Scientist: The surface our binder covers is mostly helical, with a hydrophobic middle and charged edges. It belongs to a four helix bundle protein from Bacteroidota, and the binder is a 75-residue minibinder.

The target sequence is MENGNDRNTTFFRFEDLRIYHKALNYTKWVNEVSREIAETENSGLLDRFNTSSHNIVLNIAEGSARNKSQFIYYLKMAKSAVRECLVFTSILHKLELFSDEEEDESRNQLMEMTKMIGALISSLQRSVNKREEDQDDFANNNDMSAD

The starting binder is MSAYELIKIIYEFMDFLESQGVPSSKVSKLTKKELEEYFKEFLKSKGIKYTPKAKDIFEDVYPYLKDYYGIPDNN

Predicted starting complex, target first:
Amino acid sequence: MENGNDRNTTFFRFEDLRIYHKALNYTKWVNEVSREIAETENSGLLDRFNTSSHNIVLNIAEGSARNKSQFIYYLKMAKSAVRECLVFTSILHKLELFSDEEEDESRNQLMEMTKMIGALISSLQRSVNKREEDQDDFANNNDMSAD
Amino acid sequence: MSAYELIKIIYEFMDFLESQGVPSSKVSKLTKKELEEYFKEFLKSKGIKYTPKAKDIFEDVYPYLKDYYGIPDNN
């Protein structure tokens, strides 16, 4: 007896994260608006825009599987990809390929993701710093690289 | 506690605040102490006692809330 239509789904922990779904929804939006523009002379620009949007969600997913310090690194990379998408948004608007409404929509989503990612970095950094202070009595605390 | 577990607690606590009628604009005006009292109620709603470990978790949760909601320093 076959039920048909049963969807074989796989659960990964990062799929519970709201920031993951925000970033994923943004990639869908970028893809949709890019297909509406779909002109050959802008295909390279649009490909790079889509790639940057993918990098937001891919860095979140990768970082979520790692320890807190590594996750901070990947969250900073996701934030860098957010800034890239902001630049592409501005370029497309300046080329008159985005309307004012499309620019506002993109910027609003990017602002929300920036807030969420920045807040996660702050929480994780606080947690990492506390543990490092507790463990660093033996090591010289002033020699830790900031970069 | 893992980054995943911390993030899940953060999101669940934000949902709890909304369920208590505390929207984003109100959260930005709460003191750290007032947020800690809400966190105690949140844990109570889950049957969890407010232990020293729970306070340590709140100290990791608070920087997220501070930055996300724009809570001023020395609030």

Colleague: The binder meets that surface mainly through helices 1 and 4. All structures here are computed, and effects on binding are judged from those models rather than measured. Each mutant is built on and compared with the incumbent, the best design so far.

Scientist: Is binding preserved, improved or reduced following K8R and Y11R in helix 1?

Colleague: Greatly reduced, the prediction says. In the incumbent, Lys8 forms a salt bridge with target Asp16, while binder Tyr11 rests against target Leu17 and Arg18 and hydrogen-bonds to the backbone of Ile19. The mutant has no reliable placement. Swapping an aromatic ring for a positive charge beside target Arg18 could be costly, but the two changes can't be separated.

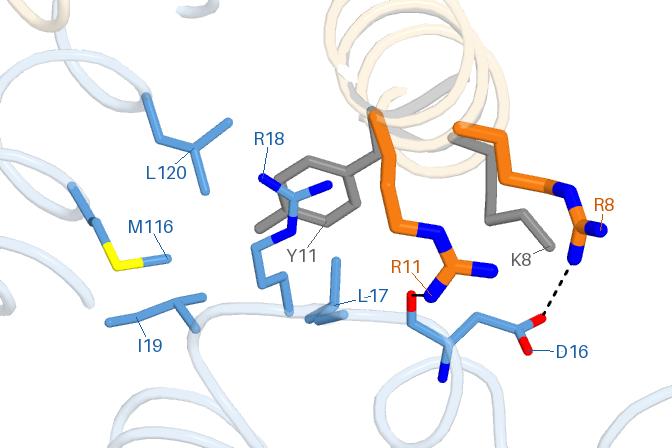
Y11R and K8R near target Asp16, Leu17, Arg18 and Ile19, with old side chains gray, new ones orange and target residues blue. Dashes in these pictures mark polar contacts in a single prediction; only those that persist from model to model count as bonds in the text.

Scientist: Y4W in helix 1, with V61H in helix 4, would impair recognition. True?

Colleague: True, predicted recognition is severely impaired. Binder Tyr4 lies against target Arg13, Asp16 and Leu17, hydrogen-bonding to Asp16, while binder Val61 only grazes target Ser123. The modelled complex becomes too uncertain to read new contacts from, and either change could be responsible.

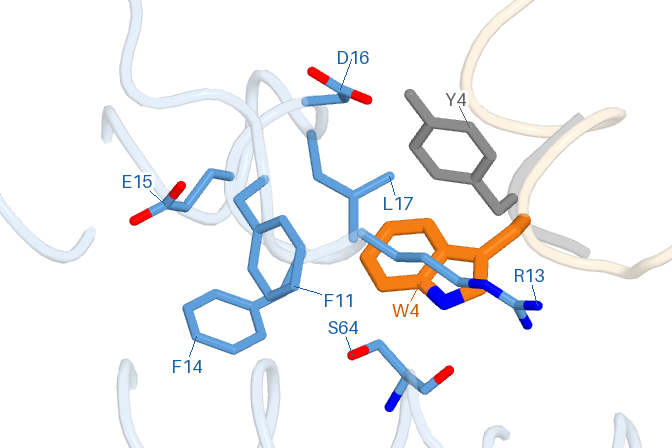
Y4W beside target Arg13, Asp16 and Leu17.

Scientist: Say whether K46R, in helix 3, raises binding.

Colleague: It doesn't; predicted binding is flat. Both side chains are positive, and neither keeps hold of the target. The starting design remains the incumbent.

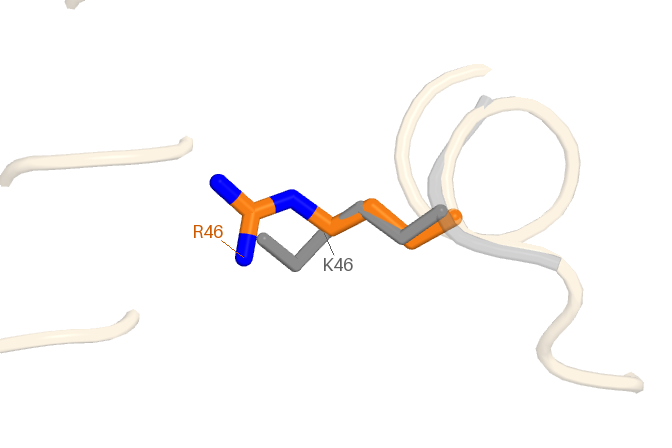
K46R, with no target residue near enough to draw.

Scientist: Is K8H expected to increase affinity?

Colleague: No, a decrease is expected. The salt bridge to target Asp16 disappears, and histidine finds no lasting contact, probably because it is shorter and mostly uncharged. Binder Asp56 also ends up near the like-charged target Asp134, which may add to the cost.

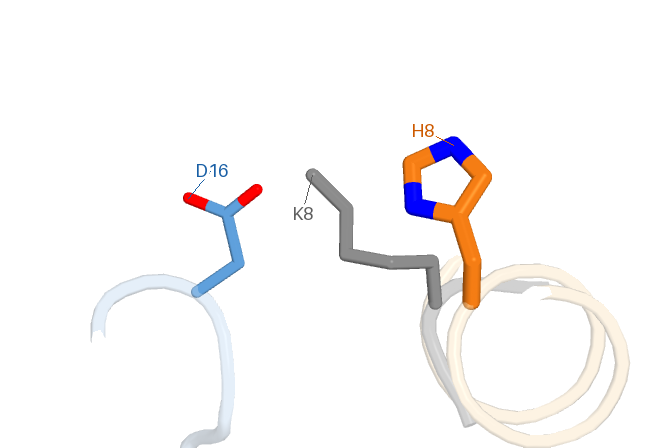
K8H beside target Asp16.

Scientist: Do E59N and D67N, both in helix 4, help or hurt?

Colleague: They hurt predicted binding. Binder Glu59 pairs with target Arg126, which asparagine merely brushes. Binder Asn67 stays against target Ala119 but lacks the aspartate's hydrogen bond to Ser122. The bridge from binder Asp56 to target Lys130 goes too. This basic stretch of target seems to prefer acidic partners, though neither change is tested alone.

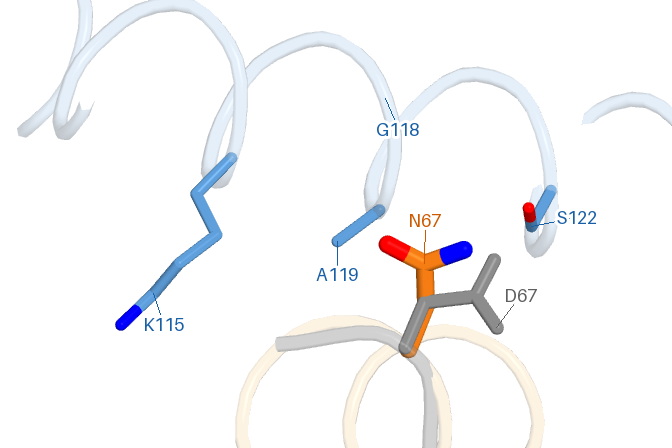
D67N near target Lys115, Ala119 and Ser122.

Scientist: Would Y64F, in helix 4, be worth keeping?

Colleague: No, computed binding declines with it. Binder Tyr64 sits on target Ala119 and Leu120. Phenylalanine keeps those and adds target Met116, while binder Asp56 gains a salt bridge to target Arg126. The hydroxyl appears useful, but the contacts don't explain why.

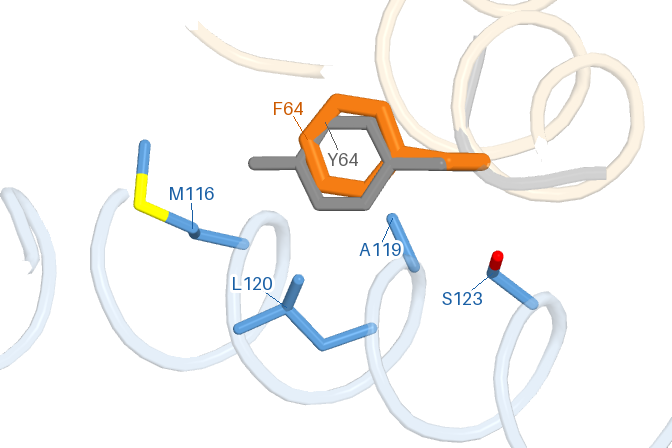
Y64F against target Met116, Ala119 and Leu120.

Scientist: Does M14Q, in helix 1, leave binding preserved, improved or reduced?

Colleague: Improved, in the prediction. Binder Met14 has no consistent contact, whereas glutamine lightly touches target Arg18. A polar amide plausibly suits that charged neighbour better, though so faint a contact is thin evidence. This mutant becomes the incumbent.

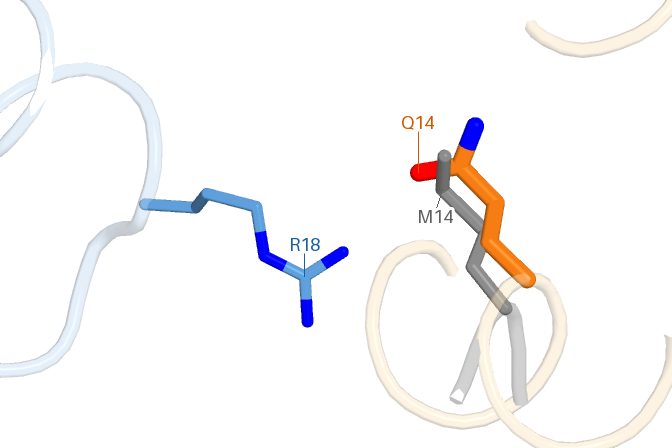
M14Q beside target Arg18.

Scientist: Suppose I say S2E, in the opening loop, and L6H, in helix 1, would impair recognition. True?

Colleague: True, and by a large predicted margin. Beforehand, binder Ser2 skims target Arg13 and Lys68, and binder Leu6 skims target Ser123 and Leu124. Afterwards, the glutamate brushes target Lys68 and Ser127, and the histidine has no stable partner.

The whole binder shifts. Its Tyr4 moves onto target Phe71 and its Tyr11 bonds to the backbone of target Arg18. Meanwhile its Ala3 leaves target Phe71, and its Met1 and Tyr4 lose their hydrogen bonds to target Lys68 and Asp16, respectively. Residues with little direct contact may still help seat a helix.

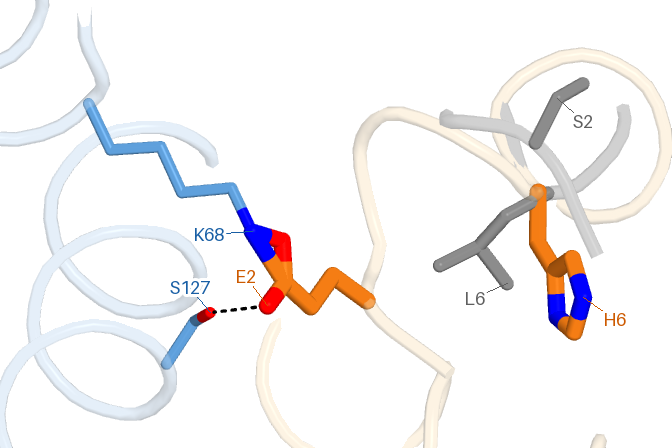
S2E and L6H near target Lys68 and Ser127, with the old binder laid onto the new pose.

Scientist: Tell me whether P63A, in helix 4, raises binding.

Colleague: It does in the model. Binder Pro63 presses on target Ser122 and Arg126, while alanine only grazes those and Ser123. However, binder Asp56 switches its salt bridge from target Lys130 to Arg126, and binder Glu59 settles against that arginine. Proline strains helices, so removing it may let its neighbours sit better. P63A joins M14Q in the incumbent.

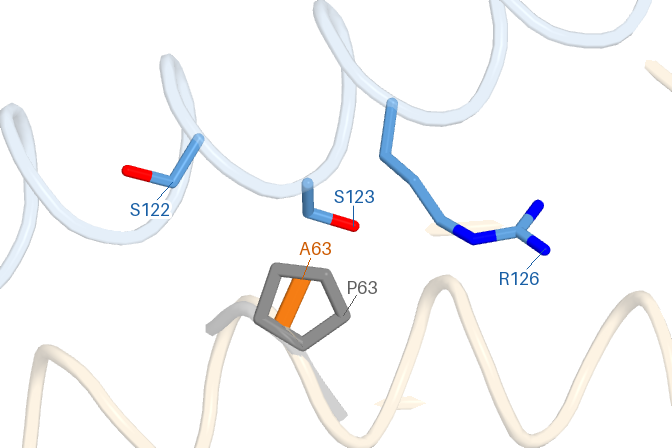
P63A near target Ser122, Ser123 and Arg126.

Scientist: Are A3G and I7T, in helix 1, expected to increase affinity?

Colleague: Yes, an increase is expected. Binder Ala3 and Ile7 both lean on target Phe71. Glycine just brushes target Lys68, Phe71 and Leu124, and threonine gives up Phe71 while retaining isoleucine's contacts with target Leu17 and Leu120. Further along, binder Tyr11 gains packing against target Ile19, and binder Gln14 hydrogen-bonds to target Arg18. Smaller side chains may let the helix settle more favorably. The credit belongs to the pair, and both carry forward.

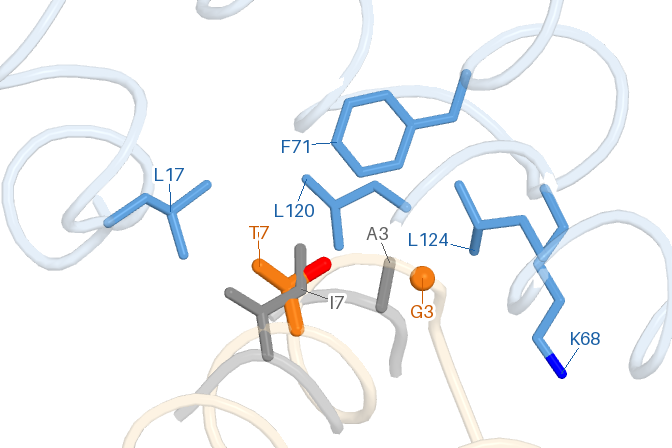
I7T and A3G near target Leu17, Phe71, Leu120 and Leu124.

Scientist: Do I57R and D60Y, in helix 4, help or hurt?

Colleague: Neither, by prediction. Binder position 57 has no persistent contact either way. Binder Asp60 makes a salt bridge to target Arg126 and a hydrogen bond to Ser127. Tyrosine trades those for packing along target Arg126, Ser127 and Lys130, keeping the backbone bond to Ser123. Binder Leu6 gains packing on target Leu124, while binder Glu59 loses it on target Arg126. Gains and losses may cancel, and the incumbent stays.

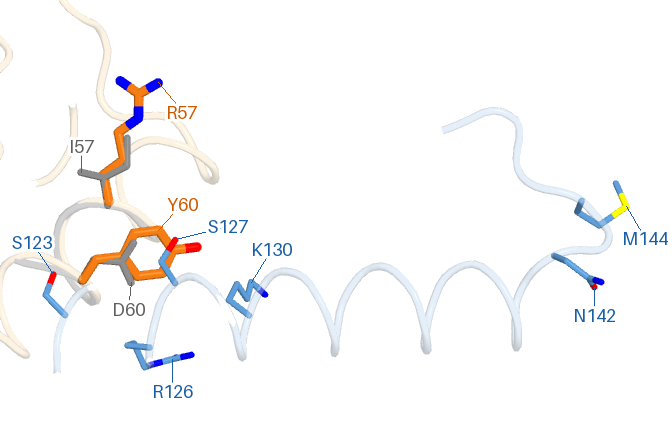
D60Y and I57R near target Ser123, Arg126, Ser127 and Lys130.

Scientist: If G3L were adopted, would it be worth keeping?

Colleague: No, modelled binding declines sharply. Leucine packs against target Phe71, which glycine hardly reaches. But binder Tyr4 moves its hydrogen bond from target Asp16 to Ser64, binder Lys8 loses its bridge to target Asp16, and binder Tyr11 loses its packing on target Ile19. Bulk here seems to buy a local contact by displacing the rest of helix 1.

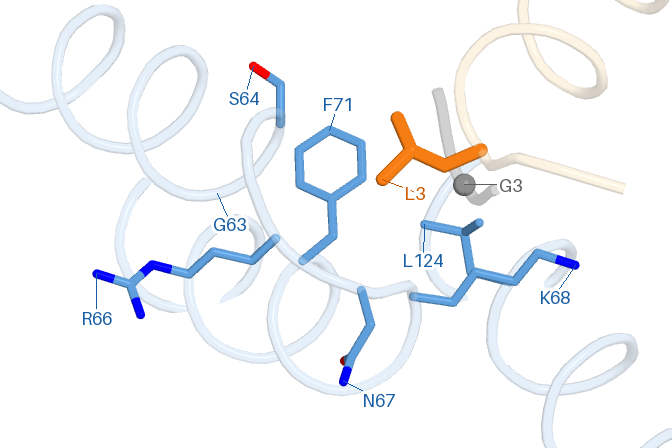
G3L near target Ser64, Lys68 and Phe71.

Scientist: Is binding preserved, improved or reduced following F39W in helix 3?

Colleague: Preserved, as computed. Neither ring engages the target steadily, so the larger one offers no evident benefit and isn't kept.

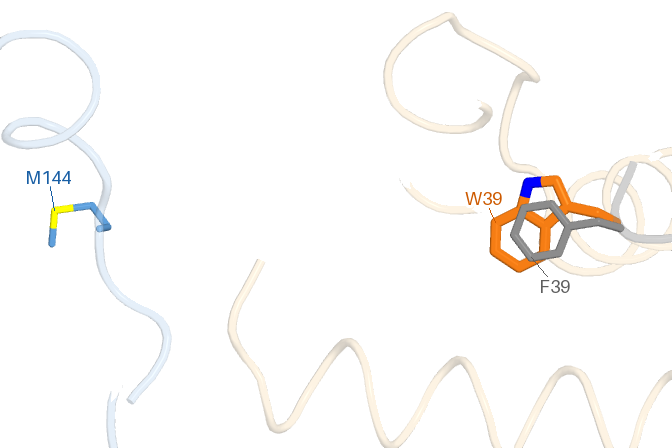
F39W with target Met144.

Scientist: Y11V would impair recognition. Is that true?

Colleague: Yes, recognition is predicted to suffer. Binder Tyr11 now spans target Leu17, Arg18, Ile19 and Met116, and hydrogen-bonds to the Ile19 backbone. Valine retains only Arg18. Hydrophobicity alone appears insufficient without tyrosine's reach and hydroxyl.

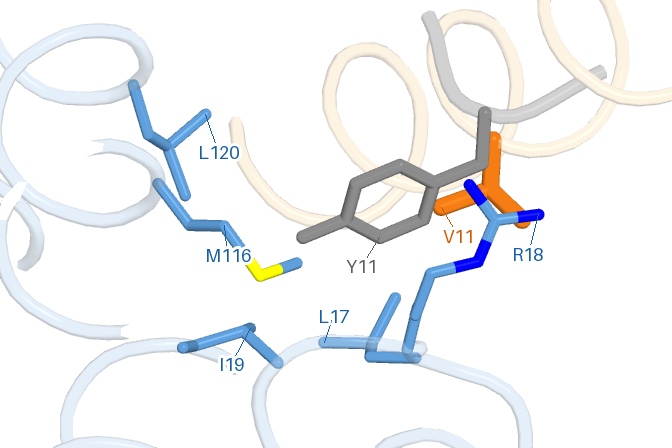
Y11V near target Leu17, Arg18, Ile19 and Met116.

Scientist: Say whether Y4E in helix 1, with Y68E in helix 4, raises binding.

Colleague: It doesn't; it lowers predicted binding greatly. Binder Glu4 still lies against target Arg13 and Leu17, exchanging the hydrogen bond to Asp16 for a salt bridge to Arg13. Binder Tyr68 covers target Glu112, Lys115 and Met116 and hydrogen-bonds to Glu112, whereas glutamate only skims Lys115, Met116 and Ala119. Lost aromatic packing and acids placed near target acids could both contribute, but each change's share is unknown.

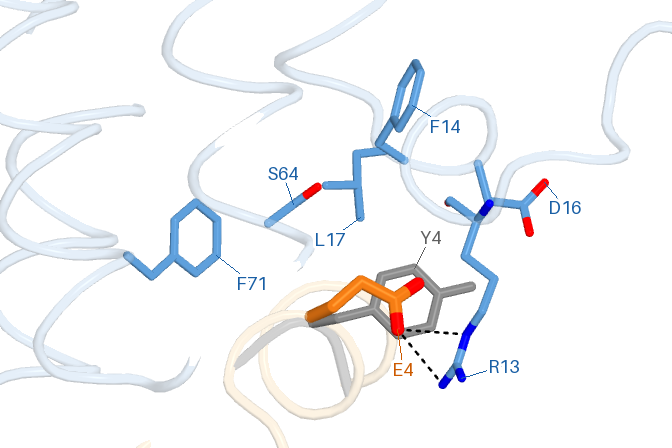
Y4E near target Arg13, Asp16 and Leu17.

Scientist: Should we expect higher affinity from D15E in helix 1 with I48T in a loop?

Colleague: No, essentially no change is expected. Either acid at binder position 15 pairs with target Arg18, suggesting that the bridge tolerates extra length. Binder position 48 has no regular contact before or after. Neither change is kept.

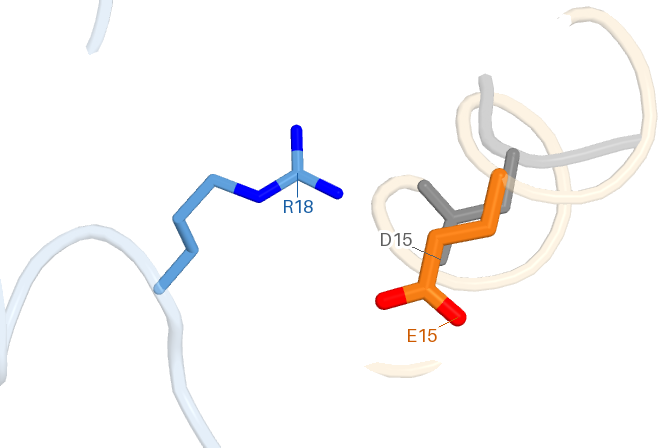
D15E beside target Arg18.

Scientist: Does I57G help or hurt?

Colleague: Neither, in the model. Like isoleucine, glycine holds no target residue. Binder Gln14 loses its hydrogen bond to target Arg18 at little apparent cost, so that bond may be dispensable. The incumbent stands.

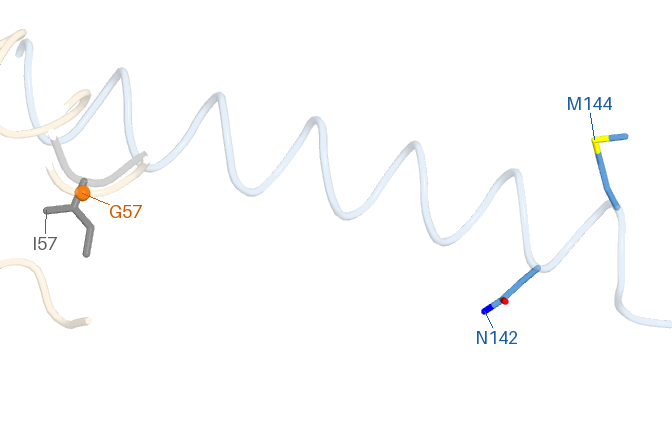
I57G with target Asn142 and Met144.

Scientist: Would the loop change K49R be worth keeping for binding?

Colleague: Not especially; predicted binding barely changes. The charge is conserved and neither side chain has a lasting target partner, so lysine stays.

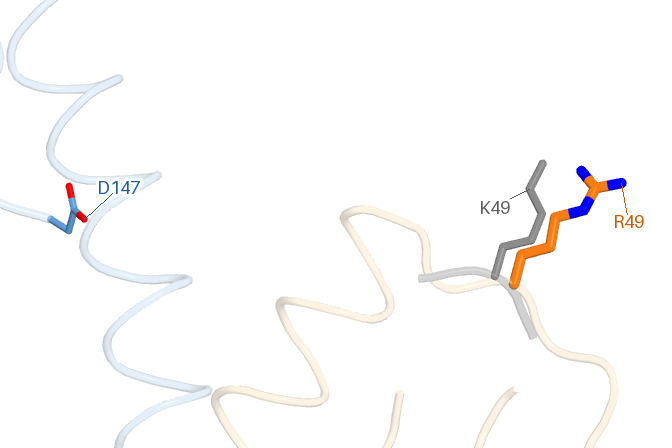
K49R with target Asp147.

Scientist: With Y4W alone, is binding preserved, improved or reduced?

Colleague: Preserved, according to the prediction. Tryptophan keeps tyrosine's packing on target Arg13 and Leu17, adds Phe11 and Asp16, and hydrogen-bonds to the Arg13 backbone instead of Asp16. That casts suspicion on V61H in the earlier pairing, although the binder has changed since. Tyrosine stays.

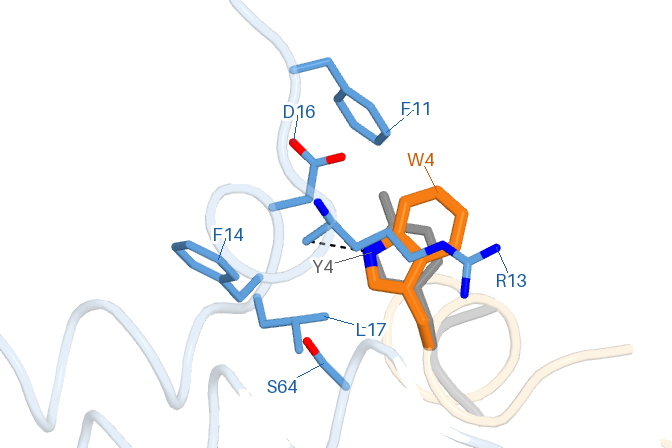
Y4W near target Phe11, Arg13, Asp16 and Leu17.

Scientist: Which design comes out best overall?

Colleague: The incumbent carrying A3G, I7T, M14Q and P63A, whose predicted binding is far better than the starting design's.

Its sequence is MSGYELTKIIYEFQDFLESQGVPSSKVSKLTKKELEEYFKEFLKSKGIKYTPKAKDIFEDVYAYLKDYYGIPDNN

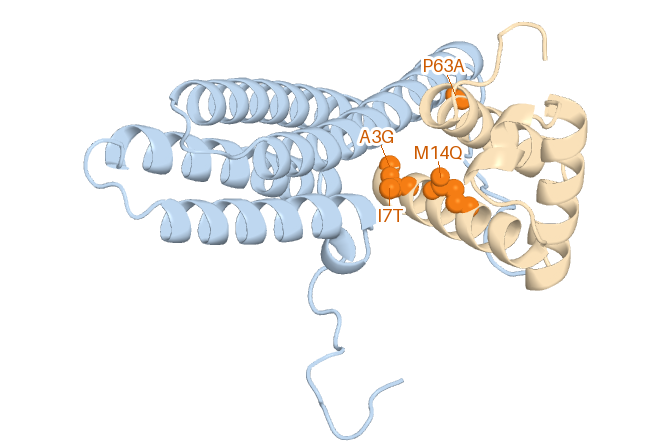
The final complex, with the target pale blue, the binder pale orange and side chains that differ from the start as orange spheres.

Scientist: What does this target want from a binder?

Colleague: On binder helix 1, the predictions favor a hydrogen-bonding aromatic at position 4 and tyrosine at 11, both against target Leu17. They also favor lysine at 8 for target Asp16, with glutamine at 14 and either acid at 15 for target Arg18. Glycine at 3 and threonine at 7 do well together.

On binder helix 4, they favor alanine over proline at 63, tyrosine at 64 over target Ala119 and Leu120, and tyrosine at 68 against target Glu112, Lys115 and Met116. Acids at binder positions 56, 59 and 60 face target Arg126, though tyrosine appears tolerable at 60, and binder Asp67 bonds to target Ser122.

In the binder, the predictions argue against leucine at 3, histidine at 8, valine at 11 and phenylalanine at 64. They also disfavor neutralizing 59 and 67 together, putting acids at both 4 and 68, and combining S2E with L6H. An added contact is a poor guide by itself, since the models can favor a smaller side chain when the rest of the helix keeps its partners.